# Designing an antibody Fv against an Actinomadura immunity protein 35 domain

The target is the immunity protein 35 domain-containing protein from Actinomadura.

Target sequence, possibly a single domain of the protein: MDRCAGPLRHDLQAHPLDRPEAWRRADAWYTRTTGGRPVLLSVESFDHGFIARPAIPPPEAPDHVLIIDRDTAALTLWPAYATDTLATQYGRYRRGEL

Starting Fv, numbered sequentially along each chain: VH: EVQLQQSGAELVKPGASVKLSCTASGFTFTIYFMHWVKQRPEQGLEWIGRIIPVSGTTKYDPKFQGKATITADTSSNSAYLQLSSLTSEDTAVYYCSRDDSMLALEYWGQGTLVTVSA VL: DIQMTQSPSSLSASLGGKVTITCKASQDIHNELAWYQHKPGKGPRLLIHYASRLEPGIPSRFSGSGSGRDYSFSISNLEPEDIATYYCLQDITRSTFGGGTKLEIK

Computed backbone of the complex, before any changes:
Amino acid sequence: MDRCAGPLRHDLQAHPLDRPEAWRRADAWYTRTTGGRPVLLSVESFDHGFIARPAIPPPEAPDHVLIIDRDTAALTLWPAYATDTLATQYGRYRRGEL
Amino acid sequence: EVQLQQSGAELVKPGASVKLSCTASGFTFTIYFMHWVKQRPEQGLEWIGRIIPVSGTTKYDPKFQGKATITADTSSNSAYLQLSSLTSEDTAVYYCSRDDSMLALEYWGQGTLVTVSA
Amino acid sequence: DIQMTQSPSSLSASLGGKVTITCKASQDIHNELAWYQHKPGKGPRLLIHYASRLEPGIPSRFSGSGSGRDYSFSISNLEPEDIATYYCLQDITRSTFGGGTKLEIK
Repeated sequence: MDRCAGPLRHDLQAHPLDRPEAWRRADAWYTRTTGGRPVLLSVESFDHGFIARPAIPPPEAPDHVLIIDRDTAALTLWPAYATDTLATQYGRYRRGEL
Repeated sequence: EVQLQQSGAELVKPGASVKLSCTASGFTFTIYFMHWVKQRPEQGLEWIGRIIPVSGTTKYDPKFQGKATITADTSSNSAYLQLSSLTSEDTAVYYCSRDDSMLALEYWGQGTLVTVSA
Repeated sequence: DIQMTQSPSSLSASLGGKVTITCKASQDIHNELAWYQHKPGKGPRLLIHYASRLEPGIPSRFSGSGSGRDYSFSISNLEPEDIATYYCLQDITRSTFGGGTKLEIK
């Protein structure tokens, strides 16, 4: 699965992502992953970005969620941990501790 | 046209339970989130929680954990709020609202008055 | 938990005047803040989302600004229909309303 921000994201890093743009990027990733079938997403903000969580996990990516970095727009795939756990682990990941 | 029709006013006794309803029309119920909000004149607005109707997944403000139970029935396009062990502090107007895709509670029901009186 | 401190709790102003209401968050909420108008007997009305984005059909005399933890909402050219209670709402991980500001026009 593609876990990296695309080249277009590099051109837009003049300011942080907002939640609607994070949703659009997560929606595009899941739509590509399912071959066009829509996936209803809950998008939650945290200090370093956004957690996109499927309301119904798709079989193509079960038990996972997507994190979109607020500053870099990087997309990474994570186990579907609780939001507080994801926020902590992602902070460690950003610092190079994972 | 988006509409959220709430059930009628309730007069209930302390210690009882009540279940309020919110019936949606004018949109595809299964692809939105439904919220409940409590309004008391002196306390303002308080978010109770929300449900994702298609999965039944809920989230609550800690103040309402154990007090409120939110459910949904996708076959009737309805969300419900059950309040248990009622006290005078539960006397309020209760609103349902639809999460407007990204960040906003744009559409609201008319409110349901619950009065808890001995 | 994110706490929202809304000030002032009540406000009195003249027709045609301008008022400003503030909300301060306990942590950075990244502009994820909305402003609502609430009148008795009606559900709240969304005016502004994402700190500064005016909803369709809302007059431009309503405005919002801010970033980080500090947000402001203003009404210019006050009209009688602006008598209401105003609330901010943050929606990062769990929704939290500000305490509200009751606006009266003298």

All the structures and binding outcomes that follow are predicted by computation, and none has been measured.

## The VL loops and their VH neighbors

The first mutant, VL H30->R, ranks far lower than the starting design, which remains the baseline (the best design so far). In CDR-L1, H30 hydrogen-bonds to target D47 and lies against target R70. The mutant has no reliably predicted pose, so its contacts are unknown. Arginine could in principle pair with D47, but it would also bring a long, positive side chain close to R70, which may be unfavorable.

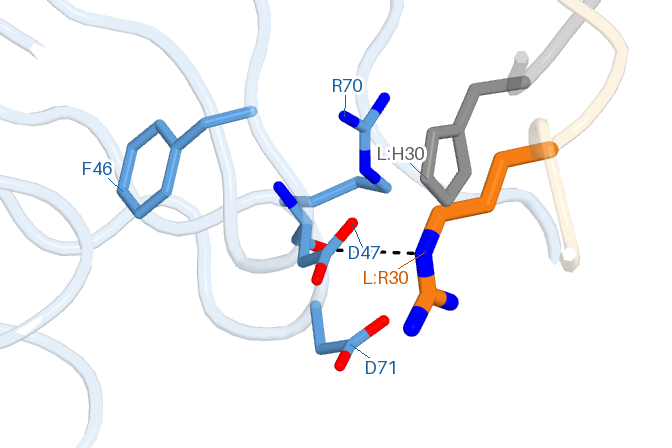
VL H30->R near target F46, D47 and R70, with the old side chain in gray, the new one in orange and target residues in blue. Throughout, dashed lines are the polar contacts of just the one model drawn; the text follows the consensus of the predictions, so the two can differ.

Combining VH M102->G, VL Y50->W and VL I92->L leaves the rank about the same, and the baseline stays. In CDR-H3, glycine gives up methionine's packing against target P20 and W23 but makes a backbone hydrogen bond to target R19. In CDR-L2, tryptophan rests on target D18 as tyrosine does. In CDR-L3, leucine keeps the contact with target S45 and adds F46. Nearby, VL H30 engages target D47 more fully and VL E32 gains a salt bridge to target R70. Gains and losses may be cancelling.

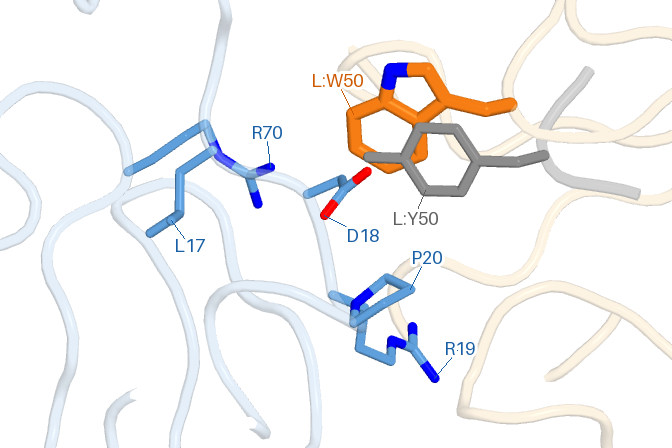
VL Y50->W beside target D18, R19 and P20.

VL Y50->H alone ranks lower and is dropped. Tyrosine packs against target D18, whereas the histidine mutant cannot be placed with confidence. The smaller, more polar ring may fit this surface less well, though no modelled contact confirms it.

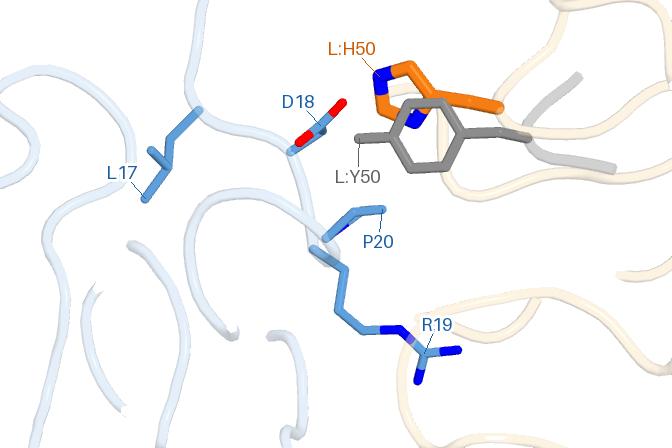
VL Y50->H with target L17, D18, R19 and P20.

With VH V54->A, VL H30->N and VL Y50->N, the design ranks far lower, so none is kept. In the baseline, V54 of CDR-H2 meets target I56, VL H30 meets target D47 and R70, and VL Y50 meets target D18. Each replacement is smaller, so packing may thin at separate sites at once. The pose is uncertain, and no single mutation can be blamed.

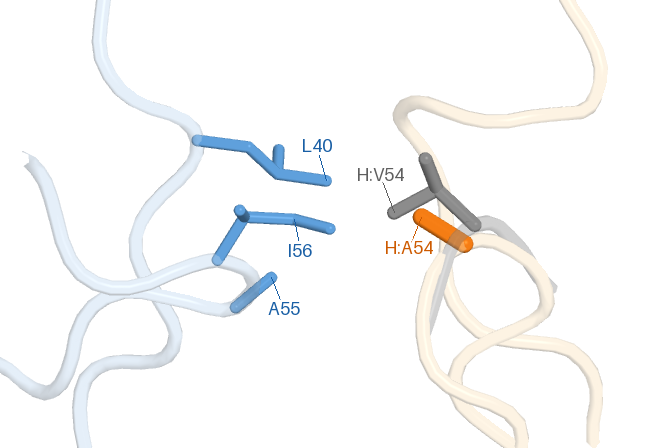
VH V54->A near target L40, A55 and I56, with the mutant laid onto the earlier design's pose.

VH M102->D ranks about level with the baseline and is not adopted. Methionine's packing against target P20 and W23 gives way to a glancing contact with target R19 and P20, while VL H30 gains packing against target D47. Trading a hydrophobic side chain for a short acid costs little here, which suggests that methionine's contacts are dispensable. Although R19 is close, no salt bridge appears.

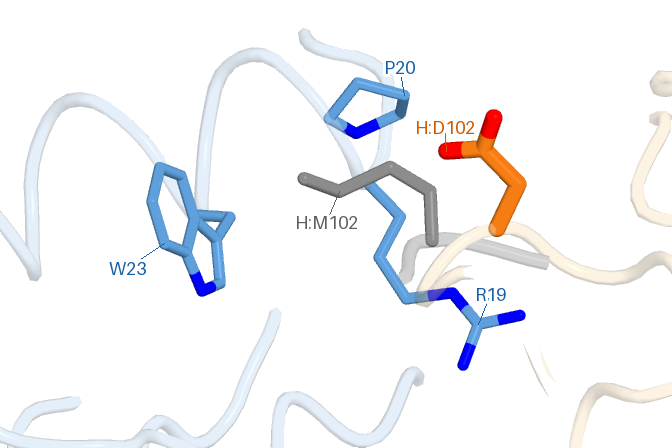
VH M102->D facing target R19, P20 and W23.

A mutant carrying VH S55->P, VL Y50->F and VL R53->K ranks far lower and is set aside. In the baseline, VH S55 only grazes target A55 and I56, while both VL residues engage target D18, Y50 by packing and R53 through a salt bridge. No dependable pose emerges for the mutant. Proline may distort CDR-H2, phenylalanine lacks the hydroxyl, and lysine keeps arginine's charge without its hydrogen-bonding geometry. Any of these could matter.

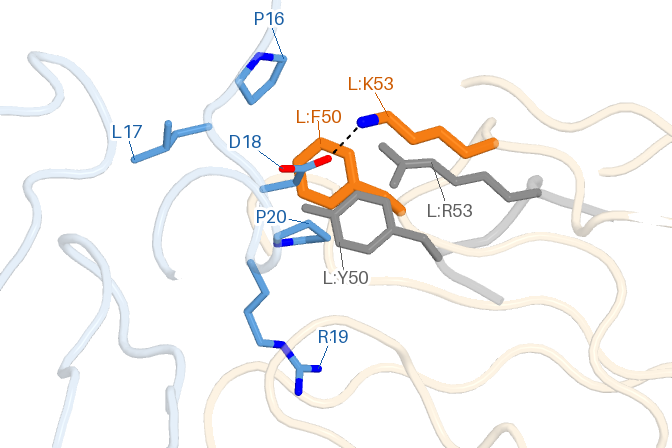
VL Y50->F and VL R53->K along the target stretch from P16 to P20.

## CDR-H2 and CDR-L3

On its own, VH V54->G ranks far lower, and valine stays. Valine makes a hydrophobic contact with target I56. Glycine has no side chain to offer and makes the loop more flexible, and either effect could explain why the complex is no longer confidently modelled. Because this mutation stands alone, it shows that position 54 itself is sensitive.

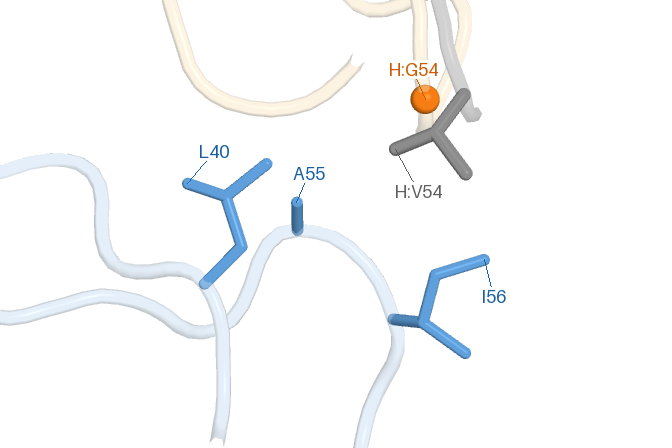
VH V54->G, overlaid on the earlier design's pose, beside target L40, A55 and I56.

Together, VL H30->Y, VL Y50->N and VL T93->I rank far lower, leaving the baseline in place. Tyrosine adds bulk where histidine meets target D47 and R70, and asparagine removes the ring that lies on target D18. Isoleucine replaces a polar CDR-L3 residue that just brushes target E44. With no trustworthy pose, the causes cannot be separated, although the single mutants already cast suspicion on VL positions 30 and 50.

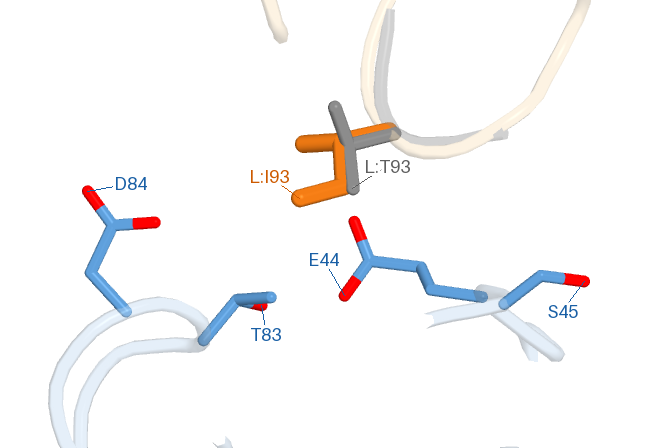
VL T93->I near target E44, S45, T83 and D84, with the mutant placed on the earlier design's pose.

The pair VH M102->P and VL I92->Y ranks higher and becomes the baseline. Proline keeps the packing against target P20 and W23 and adds R19. At VL 92, isoleucine packs only against target S45, while tyrosine covers both S45 and F46 and hydrogen-bonds to the target backbone at F46 and D47. A ring tipped with a hydroxyl seems well suited to a surface with exposed backbone groups, and proline may also steady CDR-H3. Neither mutation is tested alone, so the gain belongs to the pair.

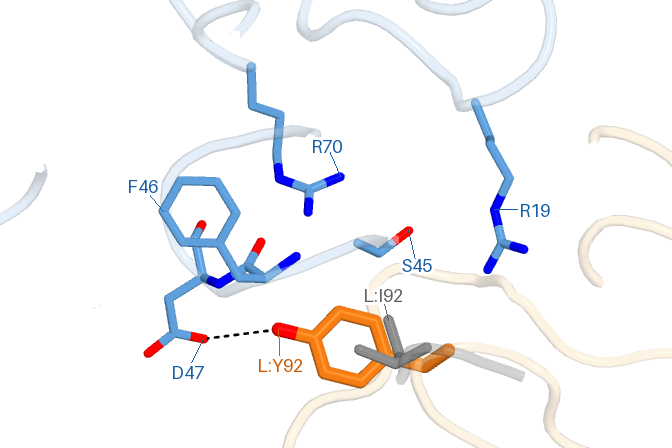
VL I92->Y alongside target S45, F46 and D47.

Against this new baseline, VH F33->N, VH S55->D and VL Y92->F rank far lower and are discarded. F33 of CDR-H1 lies against target L40 and S42, a surface that a small, polar asparagine probably covers poorly. Aspartate introduces charge near the nonpolar target A55 and I56, and phenylalanine at VL 92 has no hydroxyl to offer the target backbone. These are inferences from the baseline, since the mutant's placement is unresolved.

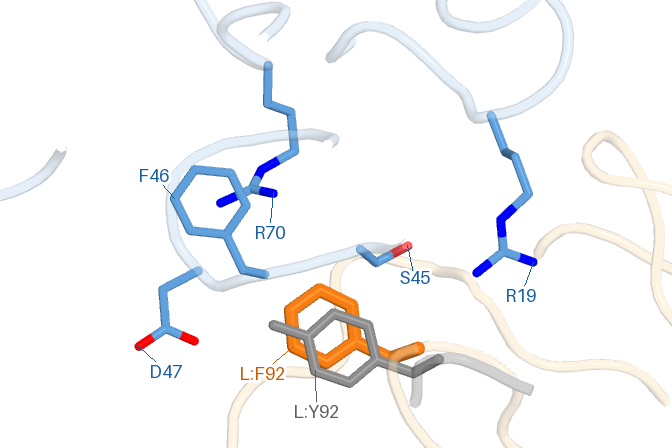
VL Y92->F with target S45, F46, D47 and R70.

## CDR-H3 and CDR-H1

VH L103->F ranks higher and is carried forward. This CDR-H3 leucine touches target R19 in the starting design but has no consistent target contact in the current baseline. Phenylalanine reaches target P20, in a helix. Aromatic faces often pack well against proline rings, which plausibly explains the gain.

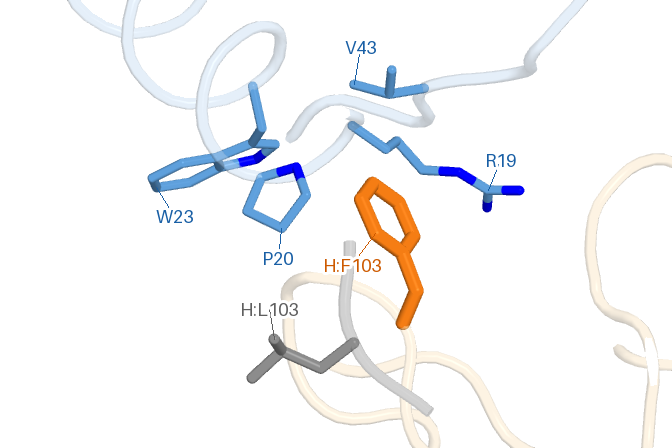
VH L103->F beside target R19, P20, W23 and V43.

Introducing VH F33->T, VH F103->W and VL R53->N gives a mutant that ranks far lower, and the baseline holds. Threonine removes the ring that meets target L40 and S42, tryptophan enlarges the one that meets target P20, and neutral asparagine cannot form the salt bridge to target D18. The prediction settles on no clear pose, so it does not reveal whether tryptophan alone would fit.

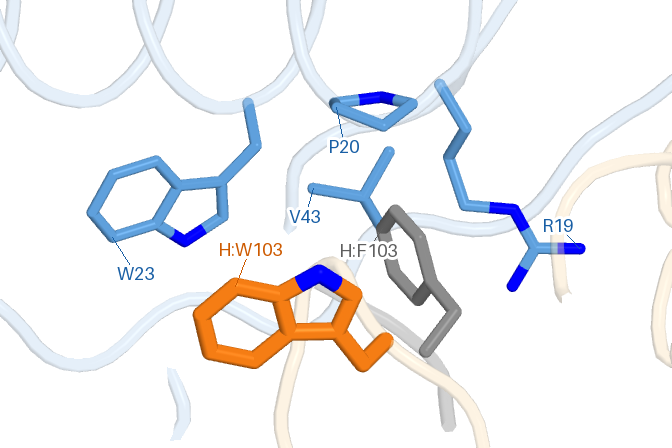
VH F103->W, superimposed on the earlier design's pose, near target R19, P20 and W23.

At the same positions, VH F33->M, VH F103->Q and VL R53->I also rank far lower and are not kept. Methionine is hydrophobic but offers target L40 and S42 no flat ring, glutamine replaces the aromatic contact with target P20, and isoleucine leaves target D18 without its charged partner. The new contacts are again uncertain. Both of these mutants lose VH F33 and VL R53, which argues for keeping them without showing which matters more.

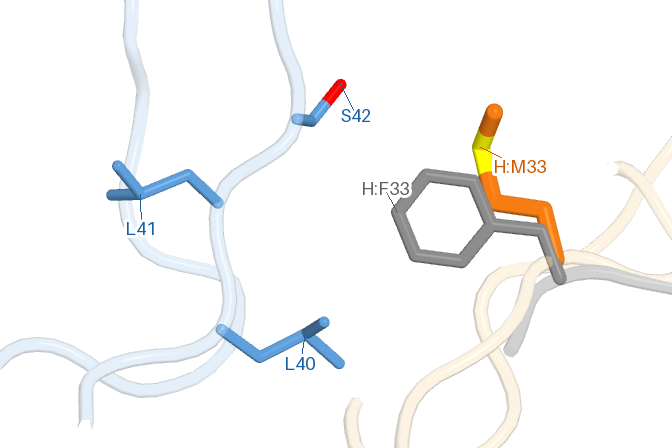
VH F33->M by target L40, L41 and S42, with the mutant laid over the earlier design's pose.

The mutant with VH I31->F, VL Y50->Q and VL Y92->S ranks lower, so the baseline is unchanged. In CDR-H1, phenylalanine only skims target L40, as isoleucine does. Glutamine shifts the VL 50 contact from target D18 to P20, and VL T93 gains packing against target E44. Serine loses all of tyrosine's packing and hydrogen bonds along target S45, F46 and D47. That loss is the likeliest cause, though it is not isolated.

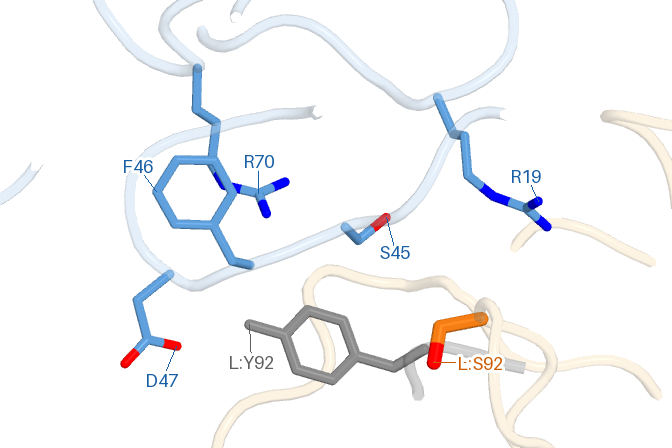
VL Y92->S opposite target S45, F46 and D47.

VH I31->R ranks higher and joins the baseline. Isoleucine makes slight contact with target L40, and arginine makes similarly slight contact with both P38 and L40 in that target loop. A long side chain with a charged tip may suit the rim of the interface, but the contacts change too little to explain the gain.

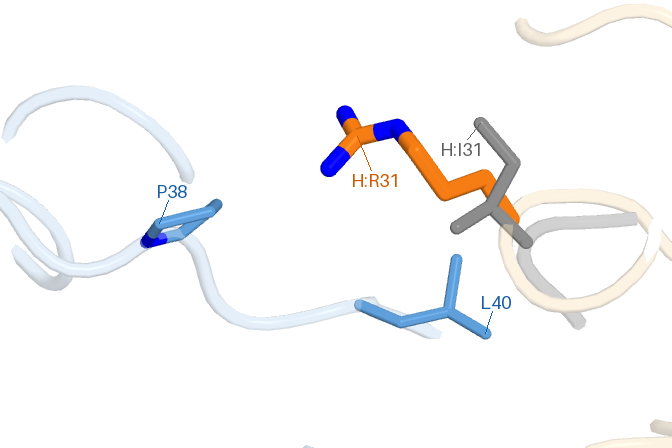
VH I31->R next to target P38 and L40.

## Around target P20 and the acidic residues

VH F103->Y makes no clear difference to the rank, and phenylalanine stays. In the current baseline, F103 only brushes target P20, whereas tyrosine packs against it. Elsewhere, VL Y92 gains a hydrogen bond to target D47 as VL H30 loses its own. The hydroxyl appears to be tolerated, but closer packing at VH 103 does not by itself ensure a higher rank.

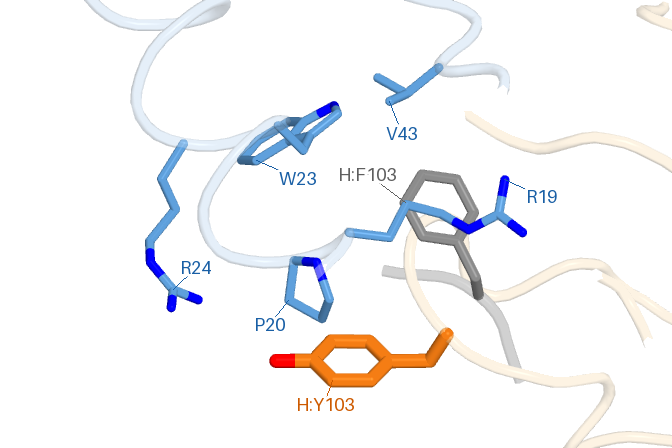
VH F103->Y among target R19, P20, W23 and R24.

When VH T30->Y, VH K59->N and VL H30->Q are combined, the design ranks far lower, and all are dropped. VH T30 scarcely reaches target L40, but K59 of CDR-H2 forms a salt bridge with target E44, and VL H30 contacts target D47 and R70. The mutant yields no convincing pose. Losing the charge pair or the histidine ring could account for the fall, and the added bulk at VH 30 cannot be excluded.

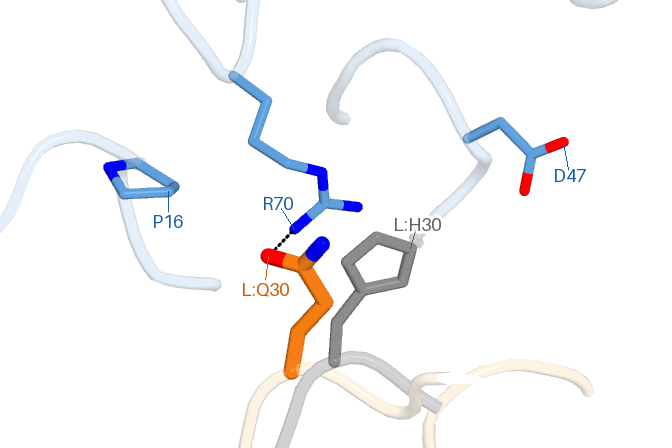
VL H30->Q near target P16, D47 and R70.

The combination of VH P102->H, VH F103->L and VL Y50->Q ranks higher and becomes the baseline. Proline by now packs only against target R19 and P20, and histidine extends this to W23, perhaps because its aromatic ring suits the tryptophan. Leucine, the starting residue at VH 103, touches target P20 as lightly as phenylalanine does. Glutamine again moves the VL 50 contact from target D18 to P20. It appears in both a lower-ranking and a higher-ranking mutant, so its own effect is unknown. The mutations may work jointly around P20.

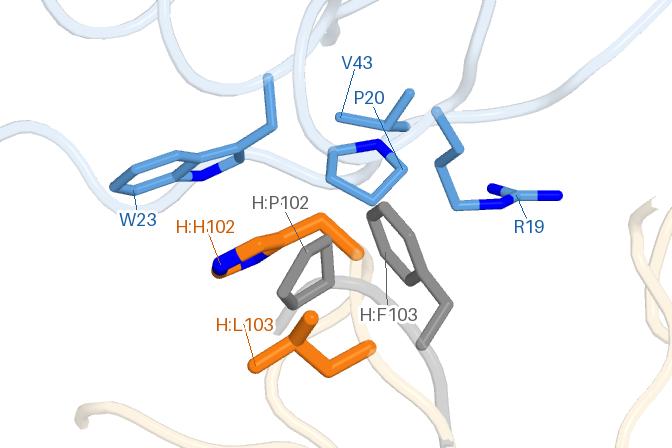
VH P102->H and VH F103->L with target R19, P20, W23 and V43.

## The whole interface

This baseline is the best design overall and ranks far higher than the start. It carries VH I31->R, VH M102->H, VL Y50->Q and VL I92->Y, and its interface is predicted with confidence.

Final Fv: VH: EVQLQQSGAELVKPGASVKLSCTASGFTFTRYFMHWVKQRPEQGLEWIGRIIPVSGTTKYDPKFQGKATITADTSSNSAYLQLSSLTSEDTAVYYCSRDDSHLALEYWGQGTLVTVSA VL: DIQMTQSPSSLSASLGGKVTITCKASQDIHNELAWYQHKPGKGPRLLIHQASRLEPGIPSRFSGSGSGRDYSFSISNLEPEDIATYYCLQDYTRSTFGGGTKLEIK

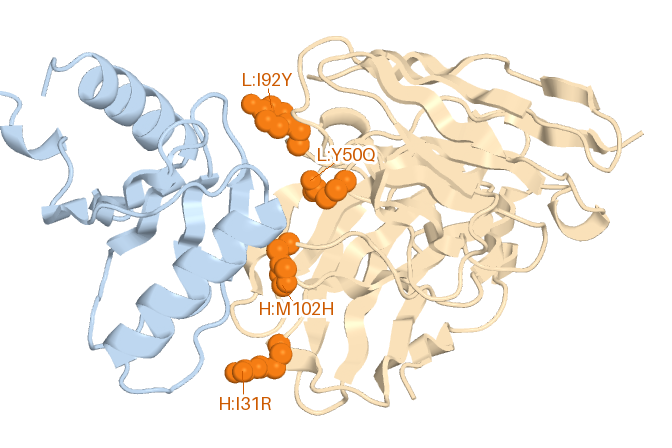
The whole final complex, with the target in pale blue, the binder in pale orange and side chains that differ from the start as orange spheres.

The predictions favor a binder that combines nonpolar packing with matched charges. VH F33 lays an aromatic ring on target L40 and S42, and VH V54 sets a branched hydrophobic side chain against target I56. Salt bridges join VH K59 to target E44, VL R53 to target D18 and VL E32 to target R19. Hydrogen bonds link VL E32 to target S45, the VL D91 backbone to target R19, and VH S101 to the backbone of target L41. Of these binder positions, only V54 is mutated alone. F33, K59 and R53 change only in combinations, and the others are untested.

Along target S45 to D47, the predictions favor tyrosine at VL 92, which offers both packing and hydrogen bonds, with histidine retained at VL 30 against target R70. Around target R19, P20 and W23 there is more latitude, and the highest-ranking arrangement has histidine at VH 102, leucine at VH 103 and glutamine at VL 50. At the rim, they prefer arginine at VH 31, which packs against target P38 in the final model.

The clearest changes to avoid are glycine at VH 54, arginine at VL 30 and histidine at VL 50, each of which ranks lower on its own. With less certainty, the predictions also disfavor removing the ring at VH 33, shrinking VL 92 to serine, or neutralizing the binder's positive charges opposite target D18 and E44.